# Mutating an antibody Fv against a DUF982 domain-containing protein

Target, a DUF982 domain-containing protein from Hyphomicrobiales: MSEKTFATPIHLKLSSKRQTVVRTVWEAHELLRQWPGRRGREYRAALQRCLDALDGLTSVNRASRCFAAAARESGLLLA

Starting Fv (chains numbered sequentially; H: marks heavy, L: light, and target residues have no prefix): VH: EVKLVESGGGLVKPGGSLKLSCAASGFTEDSPWMSWVRQTPEKRLEWVVSIHKDGSAYYLDSVKGRFTVSRDNARNILYLQMTSLRSEDTAMYFCARRVYAGSSFFFATGVWGAGTSVTVSS VL: DVLMTQTPLSLPVSLGDQASISCRSSQTYSSSSSHNFADWFLQKPGQSPKLLIYKNSNRESGVPDRFSGSGSGTDFTLKISRVEAEDLGVYYCFQIYYEYQTFGGGTKLEIK

Modelled complex:
């Protein structure tokens, strides 16, 4: 089972006390399942793109960009 | 000290209504999800509903349309409005909150209240 | 839609025995992926459920190392290497699948 690693890790601030680095599509999908941020348009797109990437139906880079957009939508993105 | 305290349970006839409350205190980390979980007399656990801090809510199919969850984020209170109650709704109702487990980013349902009892009987 | 089938329903043991509880999920997180995780709870008599194990194998703070969990595909196992009196109660496996949350039917760990 491929990890489907992001070319550039995505850094998040999940709460006032928790930061994390997301390195794979699987990690991104796991966060999206219990997403702490706003579950708006970018969130829904990221969820679908990460699932598609896990199934080999889209690129890891597209999933990464969609995940970063969802993090930005929710103000969780650090870098 | 983190704490969840449920109230509002009682005895009600079929078709009746009841509103449960859960007061949360002592939480220092933000967590967007709270839930109601019930335990039947047969000791089966059922997830009833979860609500996100943005107001979106997801219900067990058998309670959809009869139960309404809401939360007052300013007061840290979770509510469950129950209507059209049936005998199968008889249970201990727990308030539960997802928290970060250990030092990872993984969420788990790590904080539970003591529960409030609901009995639906003629 | 998601079912968590938990066995056995009752597990009588002597103190000091090893105990093993199994749980099987009817669902995975994606159609082509088998990355499934289960959490485990213990409910002692008169108490609310308490988290023991999260994400298959991670012990919650304060949980003794005699508790261990594992998972492969849709199959999950909780083991207690040496049962003590404080371990008695009902064990539940649990899975989140998107917005849906599902408990197993429970396993009562009791003294023979």
């Amino acid at each position: 089972m491929s990890e489907k690693t992001f070319a550039t890790p995505i850094h998040l601030k999940l709460s006032s006390k928790r930061q994390t680095v997301v390195r794979t599509v699987w990690e991104a999908h796991e966060l999206l399942r219990q997403w702490p941020g706003r579950r708006g348009r970018e969130y829904r797109a990221a969820l679908q793109r990460c699932l598609d990437a896990l199934d080999g139906l889209t690129s890891v880079n597209r999933a990464s960009r969609c995940f970063a957009a969802a993090a930005r939508e929710s103000g969780l993105l650090l870098a | 000290e983190v704490k969840l305290v449920e109230s509002g349970g009682g005895l009600v006839k079929p078709g009746g209504s009841l509103k449960l409350s859960c007061a949360a205190s002592g939480f220092t980390e933000d967590s967007p999800w709270m839930s109601w979980v019930r335990q039947t007399p047969e000791k089966r656990l059922e997830w009833v509903v979860s609500i996100h801090k943005d107001g979106s809510a997801y219900y067990l199919d058998s309670v959809k349309g009869r139960f309404t969850v809401s939360r007052d984020n300013a007061r840290n209170i979770l509510y469950l409005q129950m209507t059209s109650l049936r005998s199968e709704d008889t249970a201990m109702y727990f308030c539960a909150r997802r928290v970060y487990a250990g030092s990872s980013f993984f969420f788990a349902t790590g904080v539970w209240g003591a529960g409030t009892s609901v009995t639906v009987s003629s | 839609d998601v079912l968590m089938t938990q066995t056995p329903l009752s597990l009588p043991v002597s103190l000091g025995d090893q105990a093993s509880i199994s749980c099987r999920s009817s669902q995975t997180y994606s159609s082509s992926s088998s990355h499934n995780f289960a959490d485990w709870f213990l409910q002692k008599p008169g108490q609310s459920p308490k988290l023991l194990i999260y994400k298959n194998s991670n012990r919650e703070s304060g949980v003794p190392d005699r508790f261990s969990g594992s998972g492969s595909g849709t199959d999950f196992t909780l083991k207690i290497s040496r049962v003590e009196a404080e371990d008695l109660g009902v064990y539940y496996c649990f899975q989140i699948y998107y917005e849906y949350q599902t408990f197993g039917g429970g396993t009562k760990l009791e003294i023979k």

The structures and effects on binding described here are all computed predictions, and none has been measured.

## H:Asp54Ala + H:Phe107His

This candidate is predicted to bind less tightly than the starting design, which remains the baseline. H:Phe107, in CDR-H3, lies against Gln34 and Pro36 and hydrogen-bonds to Gln34 through its backbone, while H:Asp54 only grazes Arg39. The variant cannot be placed reliably. A smaller, more polar ring may cover the proline poorly, but the two mutations are not separated.

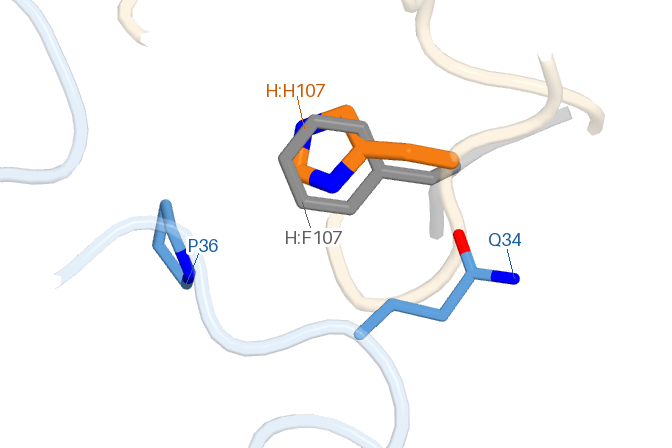
H:Phe107His beside Gln34 and Pro36, with the old side chain gray, the new one orange and target residues blue. These views use one predicted model apiece and draw its polar contacts as dashes; the discussion ignores those that don't recur across predictions.

## H:Phe105Tyr + H:Phe107Arg + L:Ser33Asp

In silico, affinity falls far below the baseline. H:Phe105 rests on a patch that includes Leu14, Leu31 and Glu30, and L:Ser33 sits near Asp55. No dependable pose emerges. Burying a hydroxyl, replacing the H:Phe107 ring with a charge and bringing two carboxylates together could each contribute.

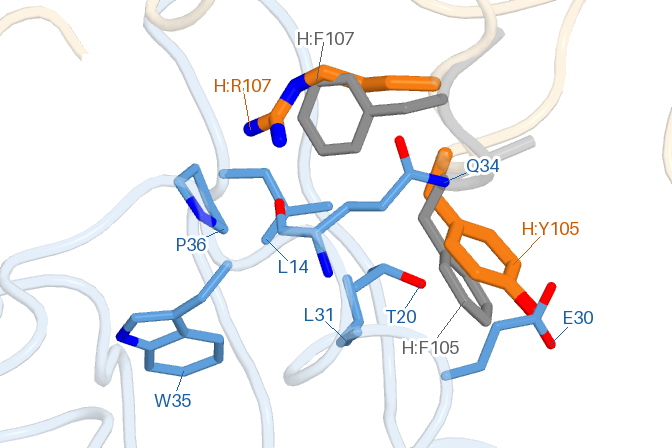
H:Phe105Tyr + H:Phe107Arg laid onto the earlier pose, near Leu14, Glu30, Leu31, Gln34 and Pro36.

## H:Asp54Arg + H:Tyr100Asn

The predicted effect on binding is a large reduction, so the baseline stands. H:Tyr100 in CDR-H3 packs against Leu14 and Arg18 and hydrogen-bonds to the Leu14 backbone. The variant's placement is uncertain, but asparagine probably cannot span that surface, and H:Arg54 may be repelled by Arg39.

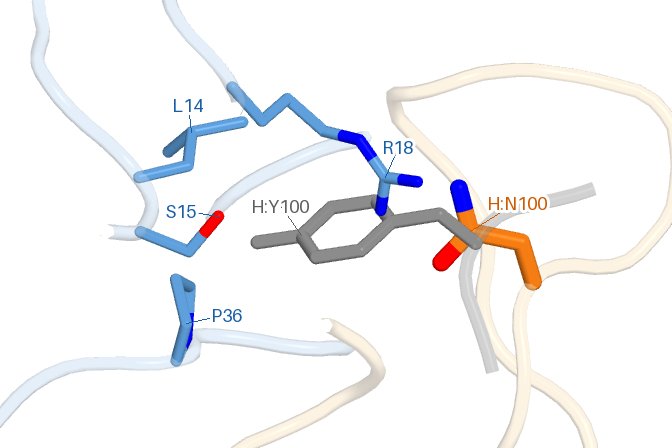
H:Tyr100Asn with Leu14, Ser15, Arg18 and Pro36.

## H:Ser103Glu + H:Ser104Glu

The modelled complex is about as tight as the baseline, which is kept. In CDR-H3, H:Ser103 brushes Arg18 and the H:Ser104 backbone hydrogen-bonds to it; neither glutamate holds a contact. Either these serines matter little, or gains elsewhere, including light-chain packing on Leu51, compensate.

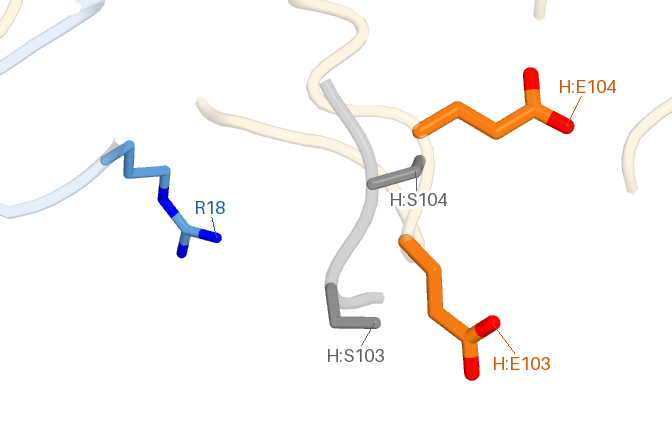
H:Ser103Glu + H:Ser104Glu beside Arg18.

## H:Glu29Ser + L:Tyr29Gln

Computed affinity is on par with the baseline, and neither mutation is carried forward. H:Glu29 gives up its salt bridge to Arg18, and L:Tyr29 its packing on Arg33, with neither replacement engaging the target. These contacts appear dispensable here, perhaps because H:Asp30 picks up a hydrogen bond to Ser15.

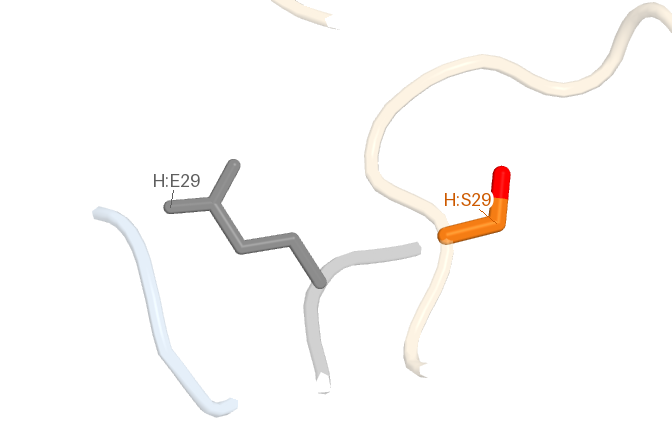
H:Glu29Ser, with the old binder laid onto the new pose and no target residue near enough to draw.

## H:His52Tyr + H:Tyr58Thr

The predicted effect is an improvement, and this candidate becomes the baseline. In CDR-H2, H:His52 hydrogen-bonds to the backbone of Trp35 and Gly37 and leans on Arg39. Tyrosine trades those bonds for packing along Pro36, Gly37 and Arg39, a loop whose proline and glycine plausibly suit a broad ring. H:Thr58 drops a marginal contact with Arg39, while H:Asp30 now engages Ser15 and Ser16. Neither mutation can take sole credit.

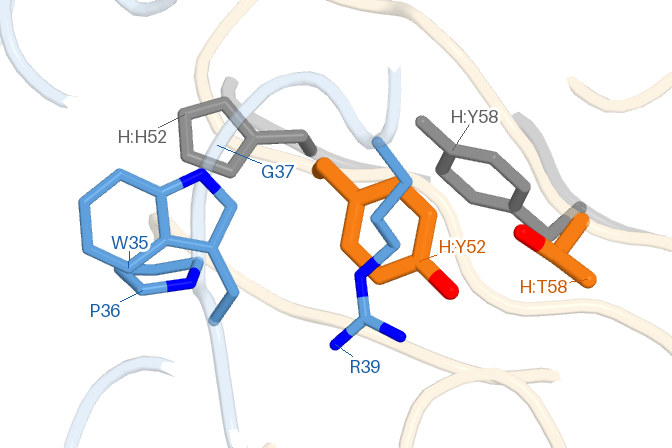
H:His52Tyr + H:Tyr58Thr near Trp35, Pro36, Gly37 and Arg39, with the old binder laid onto the new pose.

## H:Glu29Ile + H:Tyr100Phe + L:Tyr29Arg

This variant is expected to bind less tightly than the baseline and is dropped. H:Glu29 now contacts Ser15 and Lys17 as well as Arg18; isoleucine keeps none of this, and neighbouring H:Thr28 and H:Asp30 also lose hydrogen bonds. H:Phe100 retains packing on Arg18 and adds Leu14, while light-chain position 29 has no lasting contact either way. Since H:Glu29Ser was tolerated earlier, the wider loosening of CDR-H1 may matter more than the salt bridge.

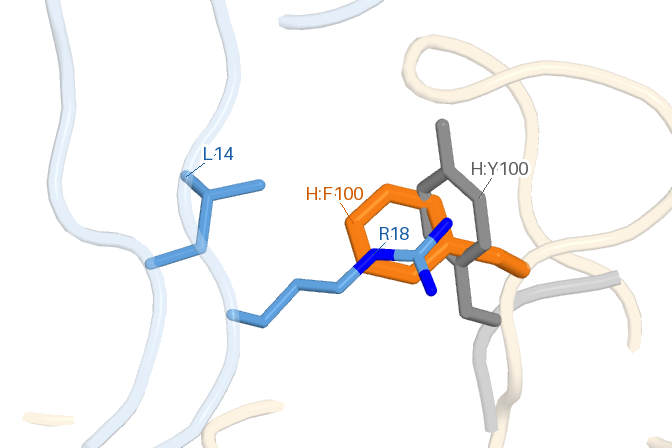
H:Tyr100Phe against Leu14 and Arg18.

## H:Tyr52Asp + L:Phe37Arg

In silico, affinity declines steeply, leaving the baseline unchanged. Both mutations remove an aromatic contact: H:Tyr52 on the Pro36 loop, and L:Phe37 of CDR-L1 on helical Glu30 and Arg33. The new charges might seem to complement Arg39 and Glu30, yet no trustworthy pose results. Ring packing may be worth more here than potential ion pairs.

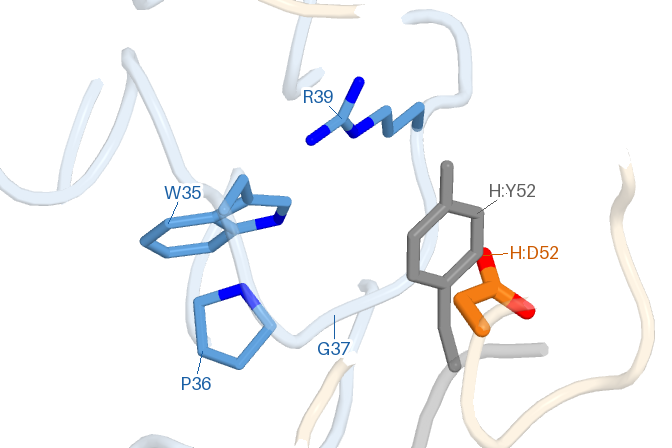
H:Tyr52Asp with Trp35, Pro36, Gly37 and Arg39.

## H:Val99Asp + L:Phe37Tyr

Judged against the baseline, predicted binding improves, and both mutations are carried forward. L:Tyr37 preserves the packing on Glu30 and Arg33 and adds a hydrogen bond to Glu30, a natural partner for its hydroxyl. Elsewhere, H:Ser56 settles against Arg38 and L:Ser33 against Leu54. Heavy-chain position 99 has no persistent target contact before or after, so the tyrosine is the easier explanation, though H:Asp99 could act by shaping CDR-H3.

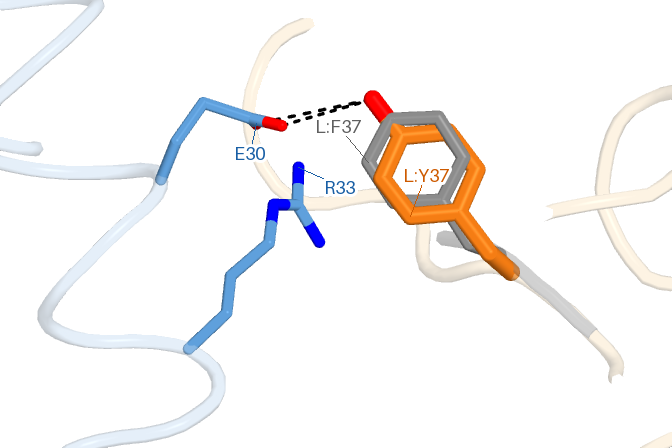
L:Phe37Tyr beside Glu30 and Arg33.

## H:Trp33Tyr + H:Phe106Asn

The modelled complex is less tight than the baseline, which stays. H:Trp33 in CDR-H1 covers Gln34, Trp35 and Pro36, whereas tyrosine only skims them. H:Asn106 loses the phenylalanine's contact with Gln34. H:Phe107 gains packing on Leu31 but lets go of Pro36 and its hydrogen bond to Gln34. Together, the smaller side chains seem to leave this loop poorly covered.

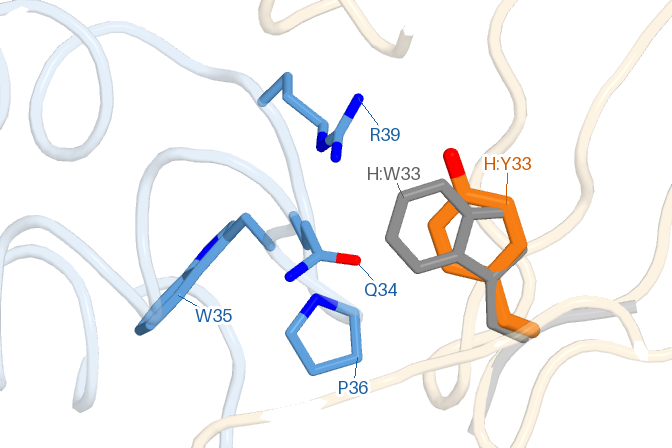
H:Trp33Tyr with Gln34, Trp35, Pro36 and Arg39.

## L:Asn36Lys + L:Tyr98Asn

Computed affinity drops far below the baseline, and the candidate is set aside. L:Tyr98 in CDR-L3 hydrogen-bonds to His29, packs against Arg33 and Leu47, and bonds to Arg39 through its backbone. Asparagine is probably too short to bridge these sites, and L:Lys36 would put a positive charge near Arg33. Without a reliable pose, both ideas remain conjecture.

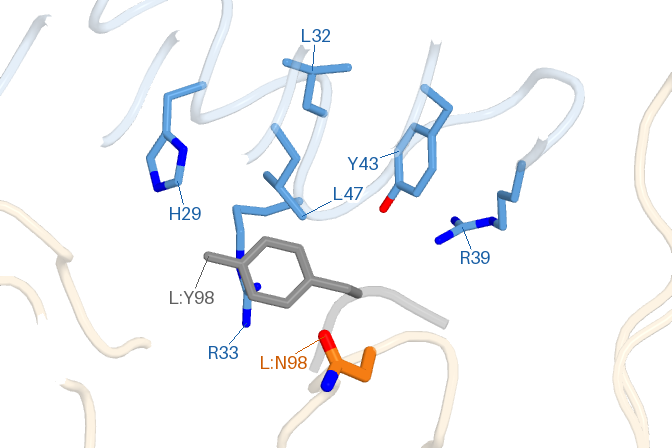
L:Tyr98Asn among His29, Leu32, Arg33, Arg39, Tyr43 and Leu47.

## H:Ser56Asp + L:Tyr98Trp + L:Glu99Val

The predicted effect is a large reduction in binding, and nothing is retained. In the baseline, H:Ser56 touches Arg38 and L:Glu99 forms a salt bridge with Arg44. The variant's binding geometry is unresolved, but valine cannot keep that bridge, tryptophan may fit poorly between His29 and Leu47, and aspartate may crowd the serine's site.

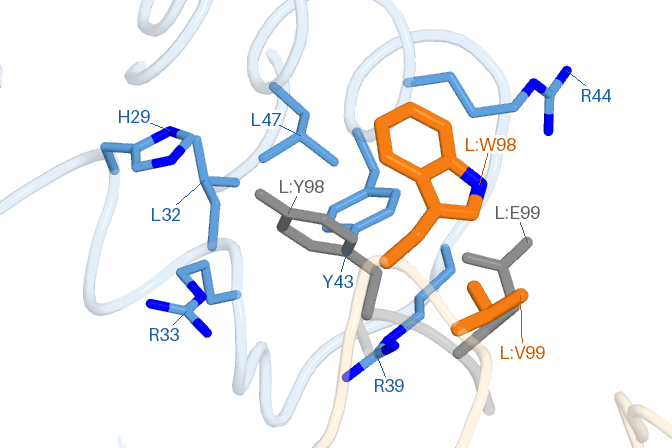
L:Tyr98Trp + L:Glu99Val near His29, Arg33, Arg39, Arg44 and Leu47.

## H:Thr58Asn + H:Tyr100Trp + L:Glu60Tyr

This candidate is predicted to bind more tightly than the baseline and replaces it. H:Trp100 lies on Leu14 and Arg18 as the tyrosine does, and its larger ring may cover them better. Neither H:Asn58 nor L:Tyr60 makes a stable contact, although indirect effects cannot be excluded. Elsewhere, H:Trp33 exchanges some packing for a hydrogen bond to the Gln34 backbone, H:Lys53 reaches Lys13, and H:Ser56 bonds to the Arg38 backbone.

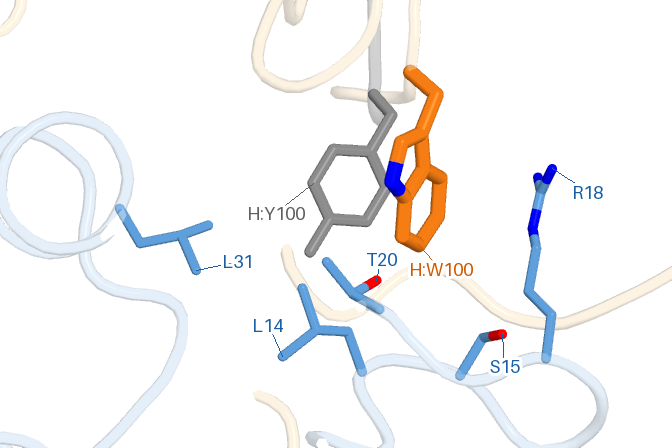
H:Tyr100Trp with Leu14, Ser15, Arg18, Thr20 and Leu31.

## L:Lys55His + L:Ile96Arg

In silico, affinity declines sharply, so the baseline holds. L:Lys55 in CDR-L2 forms a salt bridge with Glu30, which the shorter, mostly neutral histidine hardly reaches. L:Ile96 in CDR-L3 packs against Gln34, whereas arginine brings its charge close to Arg39. Lost attraction and added repulsion probably compound each other.

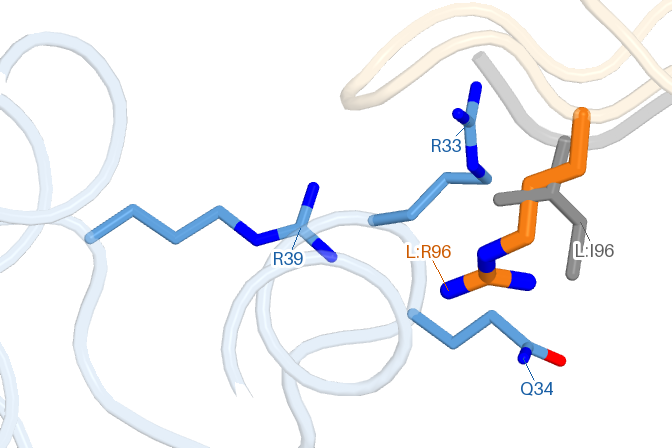
L:Ile96Arg beside Arg33, Gln34 and Arg39.

## H:Lys53Tyr + L:Tyr37Asp

The computed effect is a reduction in binding, and the baseline is retained. H:Lys53 lies along Lys13, Leu14 and Leu76, with a main-chain hydrogen bond to Pro36. Tyrosine reaches Ser15 and Ser16 but loses Leu76 and that bond. L:Asp37 gains a salt bridge to Arg33 while setting a negative charge beside Glu30, the former hydroxyl's partner. The new bridge apparently does not repay these costs.

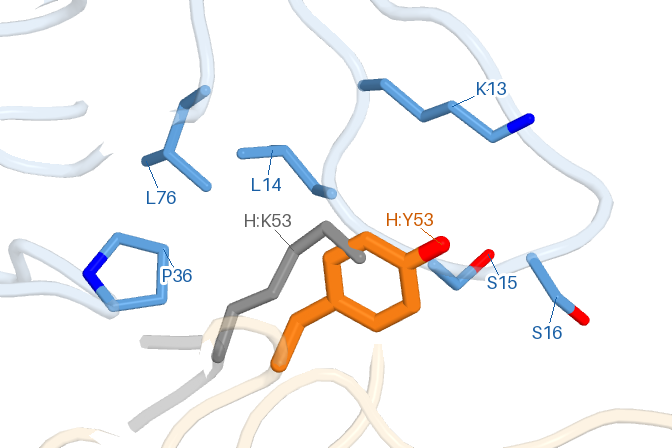
H:Lys53Tyr among Lys13, Leu14, Ser15, Ser16, Pro36 and Leu76.

## H:Asp30Gln + L:Ser33Glu

The modelled complex is much less tight than the baseline, and both mutations are discarded. H:Asp30 nestles against Ser15 and Ser16, hydrogen-bonding to the latter's side chain and backbone; glutamine keeps no hold there. L:Glu33 still touches Leu54 and gains a backbone hydrogen bond to Trp26, but loses the serine's bond to Asp55. Short polar side chains may simply fit these sites better.

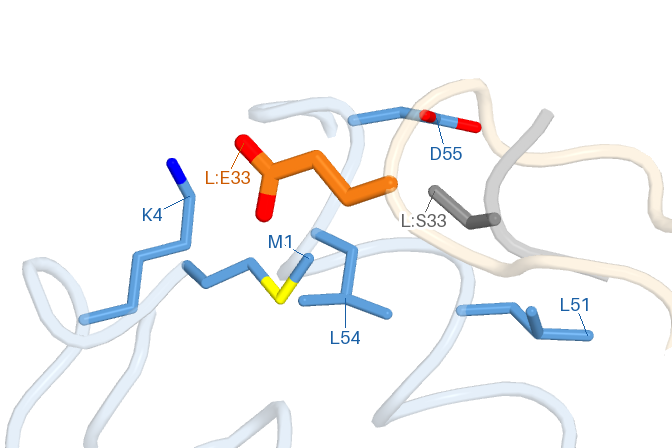
L:Ser33Glu with Met1, Lys4, Leu51, Leu54 and Asp55.

## The final design

The best design, predicted to bind far more tightly than the start, carries H:His52Tyr + H:Tyr58Asn + H:Val99Asp + H:Tyr100Trp + L:Phe37Tyr + L:Glu60Tyr.

Final sequence: VH: EVKLVESGGGLVKPGGSLKLSCAASGFTEDSPWMSWVRQTPEKRLEWVVSIYKDGSANYLDSVKGRFTVSRDNARNILYLQMTSLRSEDTAMYFCARRDWAGSSFFFATGVWGAGTSVTVSS VL: DVLMTQTPLSLPVSLGDQASISCRSSQTYSSSSSHNYADWFLQKPGQSPKLLIYKNSNRYSGVPDRFSGSGSGTDFTLKISRVEAEDLGVYYCFQIYYEYQTFGGGTKLEIK

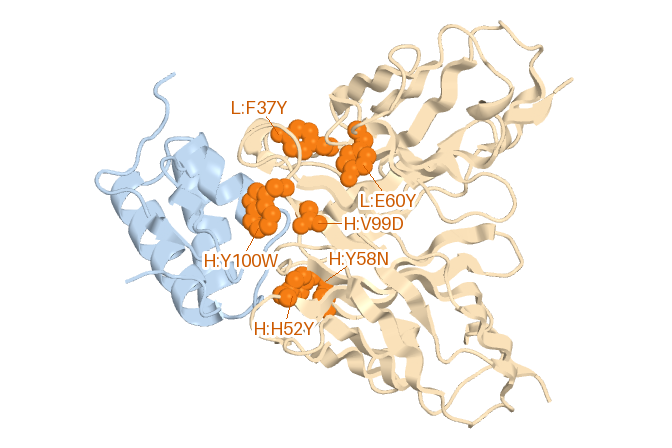
The final complex, with the target pale blue, the binder pale orange and side chains that differ from the start as orange spheres.

## What this target wants from a binder

Every candidate combines mutations, so preferences at single positions are inferences. The predictions favor aromatic coverage of the target's loops: H:Trp33 and H:Tyr52 around Pro36, H:Phe107 on Gln34 and nearby Leu31, and a large ring such as H:Trp100 over Leu14 and Arg18. Along the helix from Glu27 to Arg33, they favor H:Phe105 for packing, and L:Tyr37 and L:Tyr98, which both pack and hydrogen-bond, to Glu30 and His29 respectively.

Around these rings, the models favor keeping H:Asp30 at Ser16, L:Ser33 at Asp55, L:Lys55 opposite Glu30, H:Lys53 along Lys13 and Leu14, and nonpolar L:Ile96 on Gln34. H:Ser103 and H:Ser104 look more tolerant of change. The predictions disfavor replacing interface rings with small polar or charged side chains, and placing positive charge near Arg39 or negative charge near Glu30 and Asp55.